# A nanobody on the strands of a bacterial DUF5666 protein

The starting design was a 120-residue nanobody that lay across the β-strands of its target, a bacterial DUF5666 domain-containing protein.

Target sequence: MKYLIAIVCVVFMWSAPSYAQHAHGGEKGPNGGPMEDVAGIDAELMTSGNKITINVFDPKTTKPVATKNFTAAVMIASGSTRETVTLAPQGDNSLQGDAKSPVTAGATITLTIKTADGQSGQAKFKK

Starting nanobody: QWQLVESGGGLVQAGGSLRLSCTASGFTFSFDLMGWYRQTAGNEREWVALIFDNGVTTYADSVKGRFTISRDNAKNTVYLQMNSLKPEDTAVYYCTAFLIREDGPILTYWGQGTPVTVSS

Computed backbone of the complex, before any changes:
């Protein structure tokens, strides 16, 4: 085996961290929640108590996008508390899950999502 | 001098099994999310399975029930047990790891990839 240690220090560029943040932020979605571009769609975050909903829209037309074959999860960070919630398709264009703790103001919610056509990405929301 | 090192790929008959592993070396921290993507020629990398540091897992529909992801946080290692392999599973499998920061971009790391070929 010939894993060259020398590549670790100087030519480590191919292993270097890459930034995977979608920077569309600050916009409100059709239902009044914060909205971010990710994986070729617009994702709108809605929270109510423990419930987390992602509504999905076409970024060009604002029409709903079917979520039946999407895969998604959110990580919720609030103070010292972190929780990961798998989201399941709900209704026509939504993904939903329930946290064990209510989602409080100021929480950071990080969506990891894969669309039906295979595009994937991450988006950050601030509640 | 960080790297993700994959192992366990190779050639296997349809219906067979392979176990991939990926060790993150040179890091002083655990990742929030680790997992596997795969890529066939002419296509973008596709999500296969991801696992969070608390054990929550997510799978692509095409692999549910056949593949199992697990991780050993003490060894900074992620595993993919691939059972009931099909020719459609033929791809280069990439280990990936994510660090989700309160401020700043999500940091993403990729391995070099390990080829998996499933013959009919």
């Amino acid at each position: 085996m010939k894993y060259l240690i020398a590549i670790v220090c100087v030519v480590f560029m191919w292993s270097a961290p890459s930034y995977a943040q979608h920077a569309h932020g600050g916009e409100k979605g059709p239902n009044g929640g914060p909205m971010e571009d990710v994986a070729g769609i617009d994702a709108e975050l809605m929270t109510s108590g423990n419930k987390i909903t992602i509504n999905v829209f076409d970024p060009k037309t604002t029409k709903p996008v079917a979520t039946k074959n999407f895969t998604a999860a959110v990580m919720i960070a609030s103070g010292s508390t972190r929780e990961t919630v798998t989201l399941a398709p709900q209704g026509d264009n939504s993904l939903q899950g329930d946290a064990k703790s209510p989602v409080t103001a100021g929480a950071t919610i990080t969506l990891t999502i894969k669309t039906a056509d295979g595009q994937s990405g991450q988006a950050k929301f601030k509640k | 001098q960080w790297q993700l090192v994959e192992s366990g790929g190779g050639l296997v008959q349809a219906g067979g099994s392979l176990r991939l592993s990926c060790t993150a070396s040179g890091f002083t921290f655990s990742f929030d999310l680790m997992g596997w993507y795969r890529q066939t020629a002419g296509n973008e990398r596709e999500w296969v399975a991801l696992i969070f540091d608390n054990g929550v897992t997510t799978y692509a529909d095409s692999v549910k029930g056949r593949f199992t992801i697990s991780r050993d946080n003490a060894k900074n290692t992620v595993y993919l047990q691939m059972n009931s392999l099909k020719p459609e599973d033929t791809a280069v499998y990439y280990c990936t790891a994510f660090l989700i920061r309160e401020d700043g971009p999500i940091l993403t790391y990729w391995g070099q990839g390990t080829p998996v070929t499933v013959s009919s």

Nothing here was measured: every structure and every effect on binding was predicted. Numbering runs sequentially along each chain and follows no antibody scheme.

The binder's Asp32 (CDR1) and Asp53 (CDR2) formed salt bridges with target Arg82, while other CDR2 residues covered target Thr71, Ala73, Met75 and Thr84. From the framework, Trp47 rested on target Thr71 and Thr112 through Lys114, and Tyr37 hydrogen-bonded to target Ser120. CDR3 lay against target Met75, Thr110 and Gln122, with its backbone hydrogen-bonded to target Lys124.

Each mutant was made from, and compared with, the best design at that point, called the parent.

## Aspartate 32 to serine, leucine 50 to glycine, aspartate 103 to glycine and glycine 104 to alanine

Binder Asp32 touched target Met75 and paired with Arg82, while Leu50 in CDR2 grazed target Thr112. In CDR3, Asp103 brushed target Lys124, to which the Gly104 backbone bonded. With the parent as the baseline, these swaps lowered predicted affinity.

No reliable pose emerged. Losing the salt bridge may have contributed, but the swaps could not be judged separately.

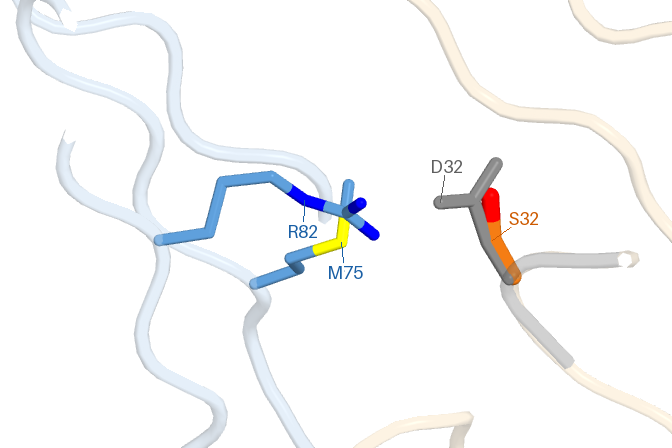
Aspartate 32 to serine, overlaid on the parent's pose near target Met75 and Arg82, with the old side chain gray, the new one orange and target residues blue. Dashes in these pictures mark polar contacts in a single prediction; the text goes by what most predictions agree on, which may be fewer bonds.

## Proline 105 to leucine

Pro105 in CDR3 had no lasting contact with the target. There was reason to expect that leucine here made binding weaker.

The mutant could not be placed with confidence. Proline restricts the backbone, so it may have held the loop in shape for bonding to target Lys124.

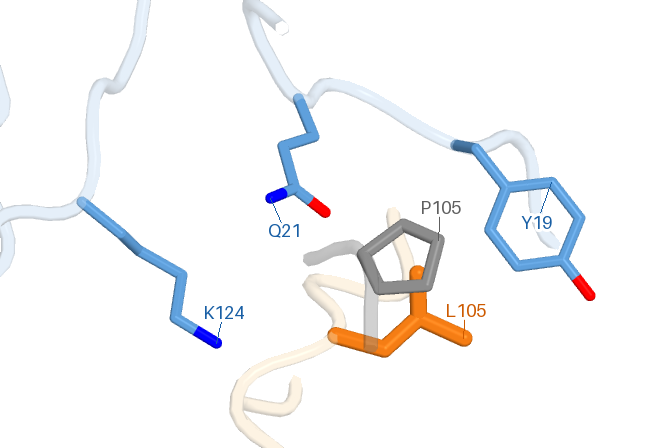
Proline 105 to leucine, overlaid on the parent's pose near target Tyr19, Gln21 and Lys124.

## Asparagine 54 to aspartate

Asn54 in CDR2 only skimmed target Thr84. In this binder, the swap to aspartate greatly boosted predicted binding, and the mutant became the parent.

The pose shifted, and Asp54 hydrogen-bonded to target Thr84. A carboxylate accepts hydrogen bonds more strongly than an amide of similar size, which probably suited the threonine.

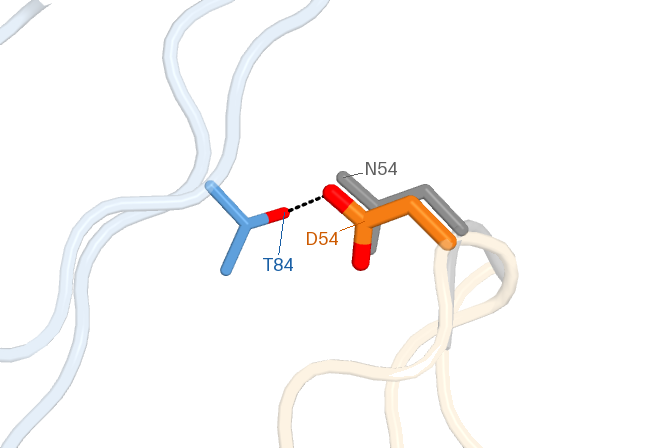
Asparagine 54 to aspartate beside target Thr84.

## Threonine 58 to leucine

In this parent, Thr58 of CDR2 made only glancing contact with target Thr71 and Ala73. The prediction was that leucine strengthened binding greatly, and it was carried forward alongside Asp54.

As the binder resettled, Leu58 packed against target Thr71, Ala72, Ala73 and Thr112, and binder Asp32 regained contact with target Met75. Alanines and threonine methyl groups offer a low, fairly nonpolar surface, which the longer hydrocarbon side chain likely covered better.

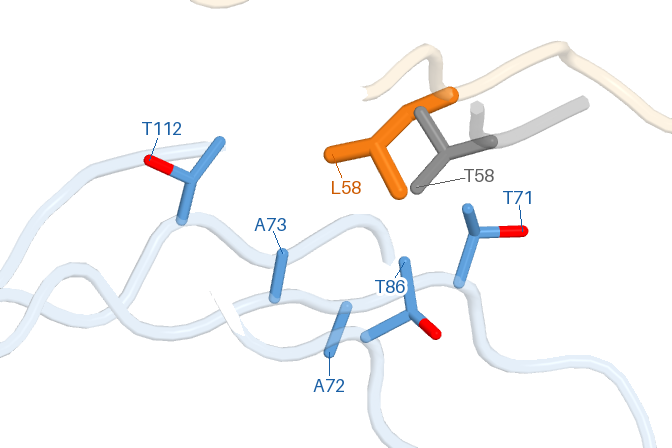
Threonine 58 to leucine among target Thr71, Ala72, Ala73, Thr86 and Thr112.

## Phenylalanine 52 to glutamine

The ring of Phe52 in CDR2 lay on target Ala73 and Thr84. The computed verdict on glutamine was that binding worsened sharply.

Gln52 touched target Met75 and Thr84 and hydrogen-bonded to the latter. However, the pose moved: binder Asp54 lost its own bond to that threonine, and Leu58 left target Thr71 and Ala72. The new polar contact apparently could not replace a ring that supported the surrounding fit.

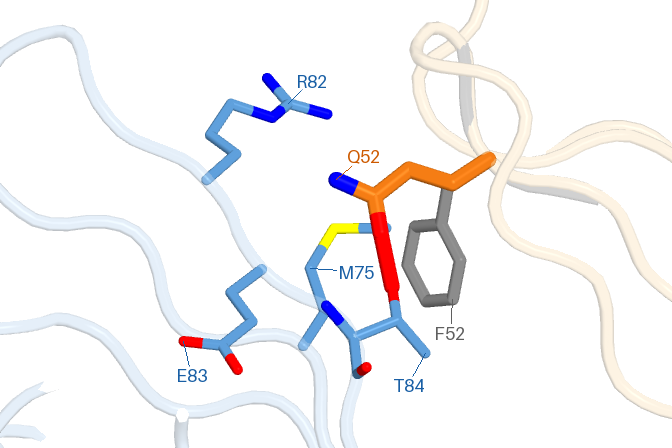
Phenylalanine 52 to glutamine near target Met75, Arg82, Glu83 and Thr84, with the parent overlaid on the mutant's pose.

## Valine 56 to serine

Val56 in CDR2 also leaned on target Thr84. Relative to the parent, serine greatly lowered predicted affinity.

Ser56 still reached that threonine in a shifted pose, so the contacts alone did not explain the loss. Valine's methyl groups may have buried surface that a small polar residue left open to water.

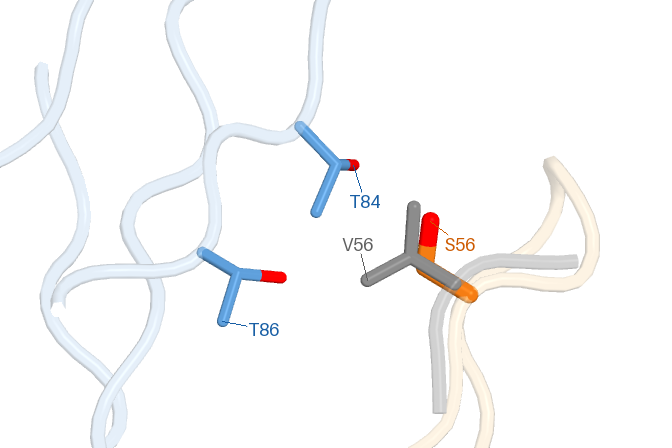
Valine 56 to serine beside target Thr84 and Thr86.

## Tyrosine 59 to leucine

Tyr59 in CDR2 scarcely reached target Thr71. There was reason to expect that leucine made binding neither stronger nor weaker, and the parent was retained.

The pose shifted, but Leu59 remained just as peripheral, suggesting that the ring had contributed little.

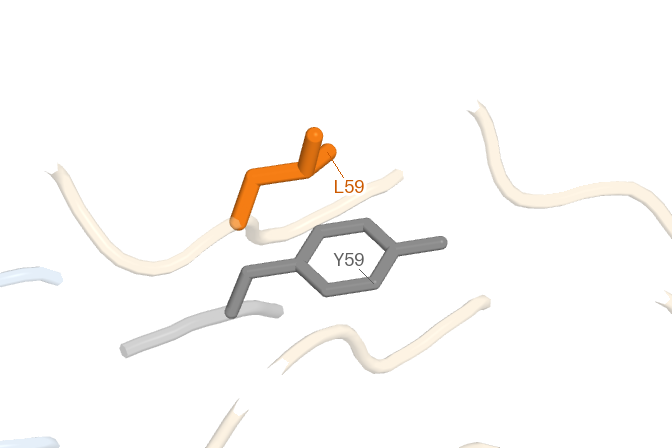
Tyrosine 59 to leucine, with no target residue near enough to draw.

## Threonine 57 to alanine

Thr57 in CDR2 had no regular partner on the target. In this binder, alanine did not appreciably alter predicted binding and was not adopted.

Ala57 likewise made no steady contact. The binder moved and its Leu58 slipped off target Thr112, which suggested that this particular contact was dispensable.

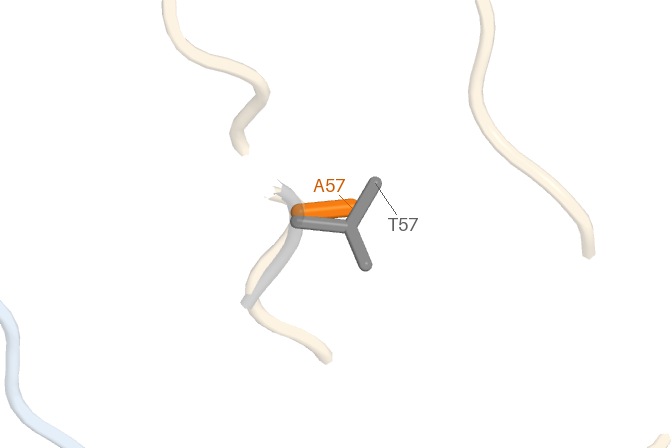
Threonine 57 to alanine, with no target residue within drawing range.

## Aspartate 54 to asparagine, leucine 58 to methionine, aspartate 103 to glycine and isoleucine 106 to alanine

Binder Asp54 bonded to target Thr84, and Leu58 covered the patch around target Ala73. In CDR3, Asp103 grazed target Lys124, while Ile106 lay on target Gln122 and Lys124. The expectation was that these swaps together weakened binding severely.

No dependable pose was found. Reversing the earlier swap at position 54 probably cost something, though the other changes may have added to the loss.

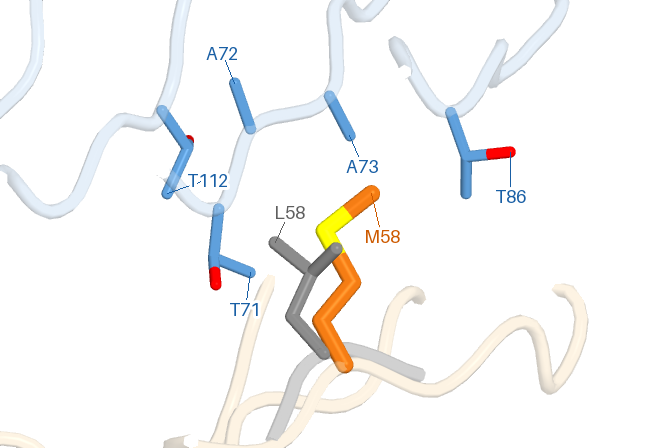
Leucine 58 to methionine, overlaid on the parent's pose near target Thr71, Ala72, Ala73, Thr86 and Thr112.

## Aspartate 32 to arginine

Asp32 in CDR1 sat against target Met75 and formed a salt bridge with target Arg82. For arginine, the modelled verdict was that binding worsened.

Arg32 touched both residues but brought like charges together, and in the altered pose binder Leu58 lost target Ala72. Exchanging attraction for repulsion was the likely cause.

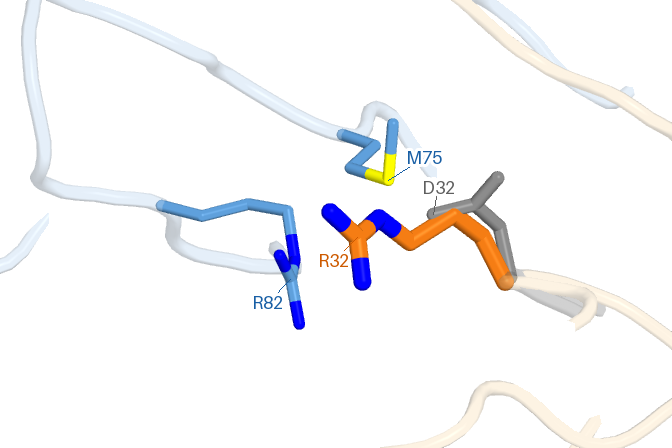
Aspartate 32 to arginine beside target Met75 and Arg82.

## Phenylalanine 98 to tyrosine

Phe98 in CDR3 rested on target Gln122. Tyrosine kept predicted affinity near the parent's baseline and was not carried forward.

Tyr98 preserved the contact through a shift in pose, so the added hydroxyl seemed to be tolerated without being useful.

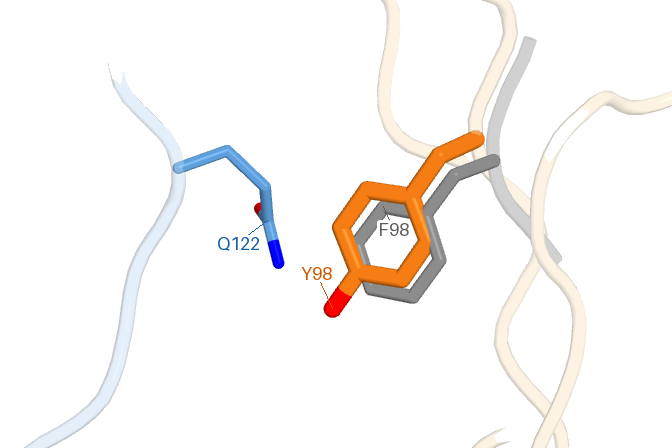
Phenylalanine 98 to tyrosine beside target Gln122.

## Phenylalanine 52 to tyrosine, leucine 58 to tyrosine, phenylalanine 98 to serine and glutamate 102 to leucine

Binder Phe52 and Leu58 shared the surface around target Ala73. In CDR3, Phe98 met target Gln122, and the Glu102 backbone bonded to target Lys124. There was reason to expect that this combination made binding far weaker.

The pose was uncertain. Crowding at position 58 or loss of the ring at 98 was plausible, but no single swap could be blamed.

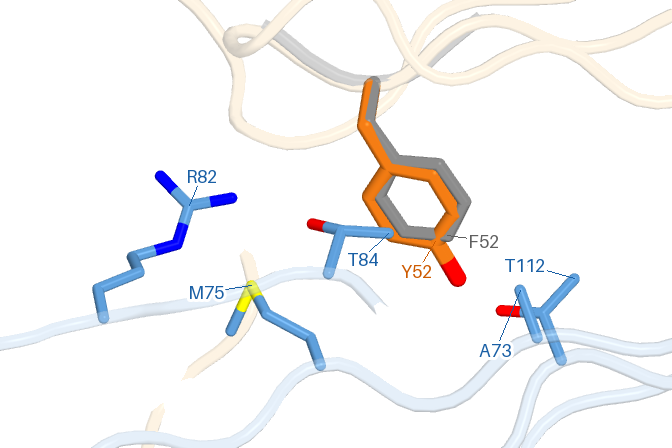
Phenylalanine 52 to tyrosine, overlaid on the parent's pose near target Ala73, Met75, Arg82, Thr84 and Thr112.

## Glutamate 102 to glutamine

Glu102 in CDR3 held target Lys124 through a backbone hydrogen bond. In this binder, glutamine did not noticeably alter computed binding, and the parent stayed.

The bond survived a change in pose. Despite the nearby lysine, the negative charge appeared to matter little.

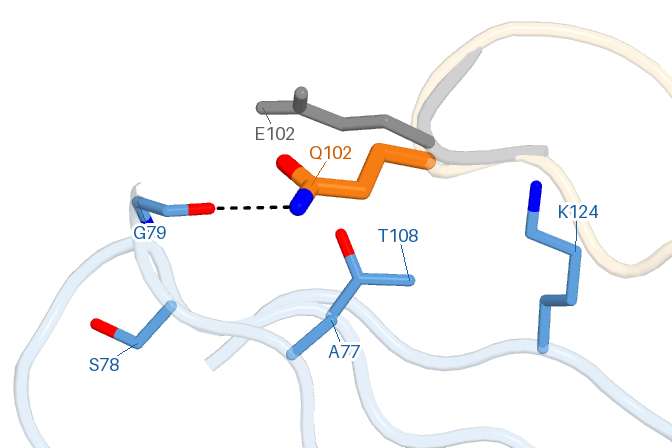
Glutamate 102 to glutamine near target Ala77, Ser78, Gly79, Thr108 and Lys124, with the parent overlaid on the mutant's pose.

## Valine 56 to isoleucine

Binder Val56 lay against target Thr84. The prediction was that isoleucine left binding essentially unchanged, so valine remained.

The binder shifted, with Ile56 on the same threonine. Set beside the serine mutant, this suggested that nonpolar character mattered more than exact size.

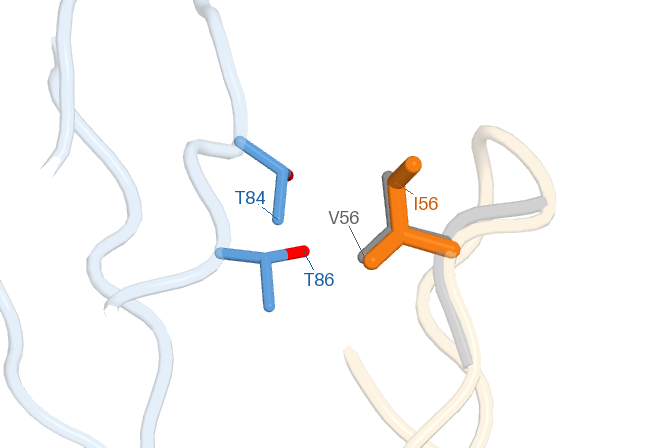
Valine 56 to isoleucine beside target Thr84 and Thr86.

## Isoleucine 106 to tyrosine

Ile106 in CDR3 nestled against target Gln122 and Lys124. The computed verdict on tyrosine was that binding worsened greatly.

Tyr106 touched and hydrogen-bonded to target Gln122 but no longer packed against the lysine. The pose moved, and binder Leu58 left target Thr112. The ring was perhaps too bulky to settle against both long target side chains.

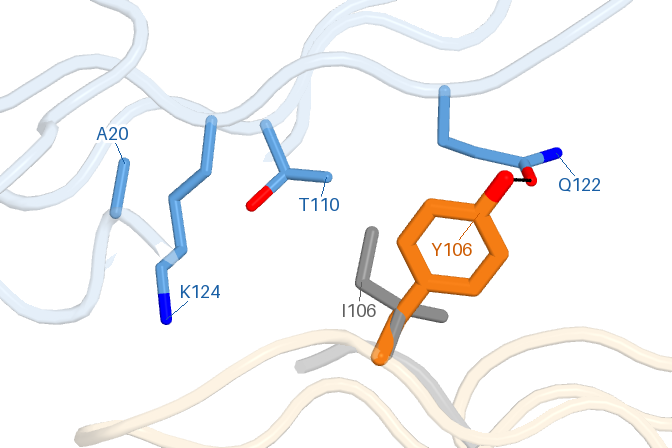
Isoleucine 106 to tyrosine among target Ala20, Thr110, Gln122 and Lys124.

## Phenylalanine 52 to tyrosine, valine 56 to leucine, isoleucine 106 to valine and leucine 107 to glutamate

In CDR2, Phe52 covered target Ala73 and shared target Thr84 with Val56. In CDR3, Ile106 met target Gln122 and Lys124, while Leu107 had no stable contact. With the parent as the baseline, these swaps raised predicted affinity, and all were kept.

In the shifted pose, Tyr52 retained the ring's packing and hydrogen-bonded to target Thr112, while Leu56 reached target Val85 as well as Thr84. Val106 kept the isoleucine's partners, and Glu107 found none. Binder Asp54 gained packing on target Thr84, whereas Leu58 lost target Ala72. The fuller fit at positions 52 and 56 may explain the gain, but none of these swaps was tested alone.

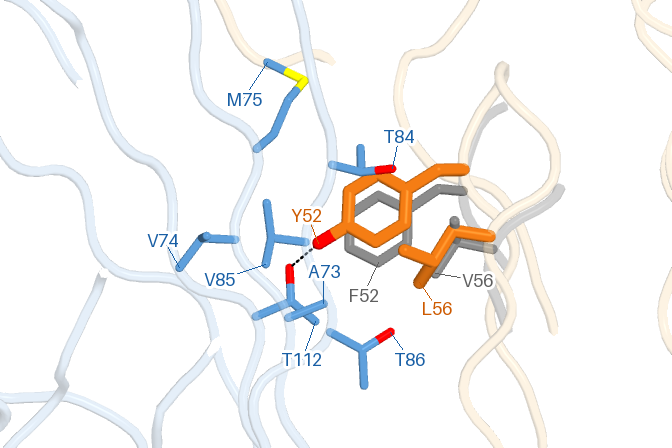
Phenylalanine 52 to tyrosine and valine 56 to leucine among target Ala73, Met75, Thr84, Val85 and Thr112.

## The resulting design and the target's preferences

That last mutant was the best overall, with a confidently modelled interface and far stronger predicted binding than the start. It differed from the start by carrying Tyr52, Asp54, Leu56, Leu58, Val106 and Glu107.

Final nanobody: QWQLVESGGGLVQAGGSLRLSCTASGFTFSFDLMGWYRQTAGNEREWVALIYDDGLTLYADSVKGRFTISRDNAKNTVYLQMNSLKPEDTAVYYCTAFLIREDGPVETYWGQGTPVTVSS

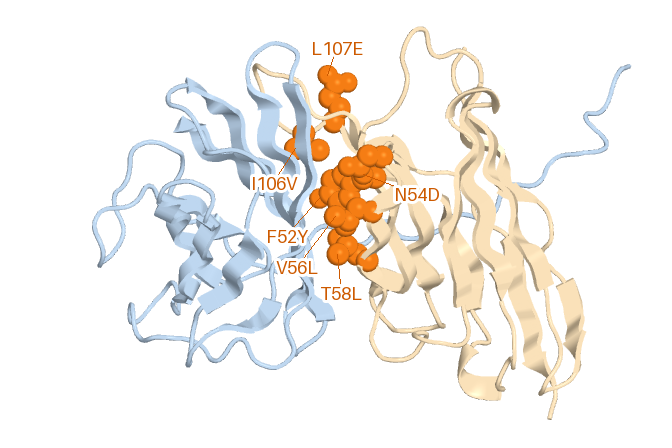
The whole final complex, with the target pale blue, the binder pale orange and side chains that differ from the start as orange spheres.

The predictions favored a CDR2 that combined nonpolar cover with a well-placed acceptor: aspartate at 54 for target Thr84, leucine at 58 over target Thr71 and Ala73, an aromatic ring at 52 and a branched hydrocarbon at 56. Elsewhere in the binder, they favored an acid at 32 facing target Arg82 and a compact aliphatic residue at 106 against target Gln122 and Lys124. Proline was preferred to leucine at 105, and either phenylalanine or tyrosine served at 98. Binder Leu33, Tyr37, Trp47, Asp53, Ile100 and Arg101 also contacted the target but were never varied, while positions 57, 59 and 102 tolerated the single swaps tried.

The choices they disfavored in the binder were a positive charge at 32, glutamine at 52, serine at 56 and a bulky ring at 106. An added hydrogen bond did not improve predicted binding where it came at the expense of the existing packing.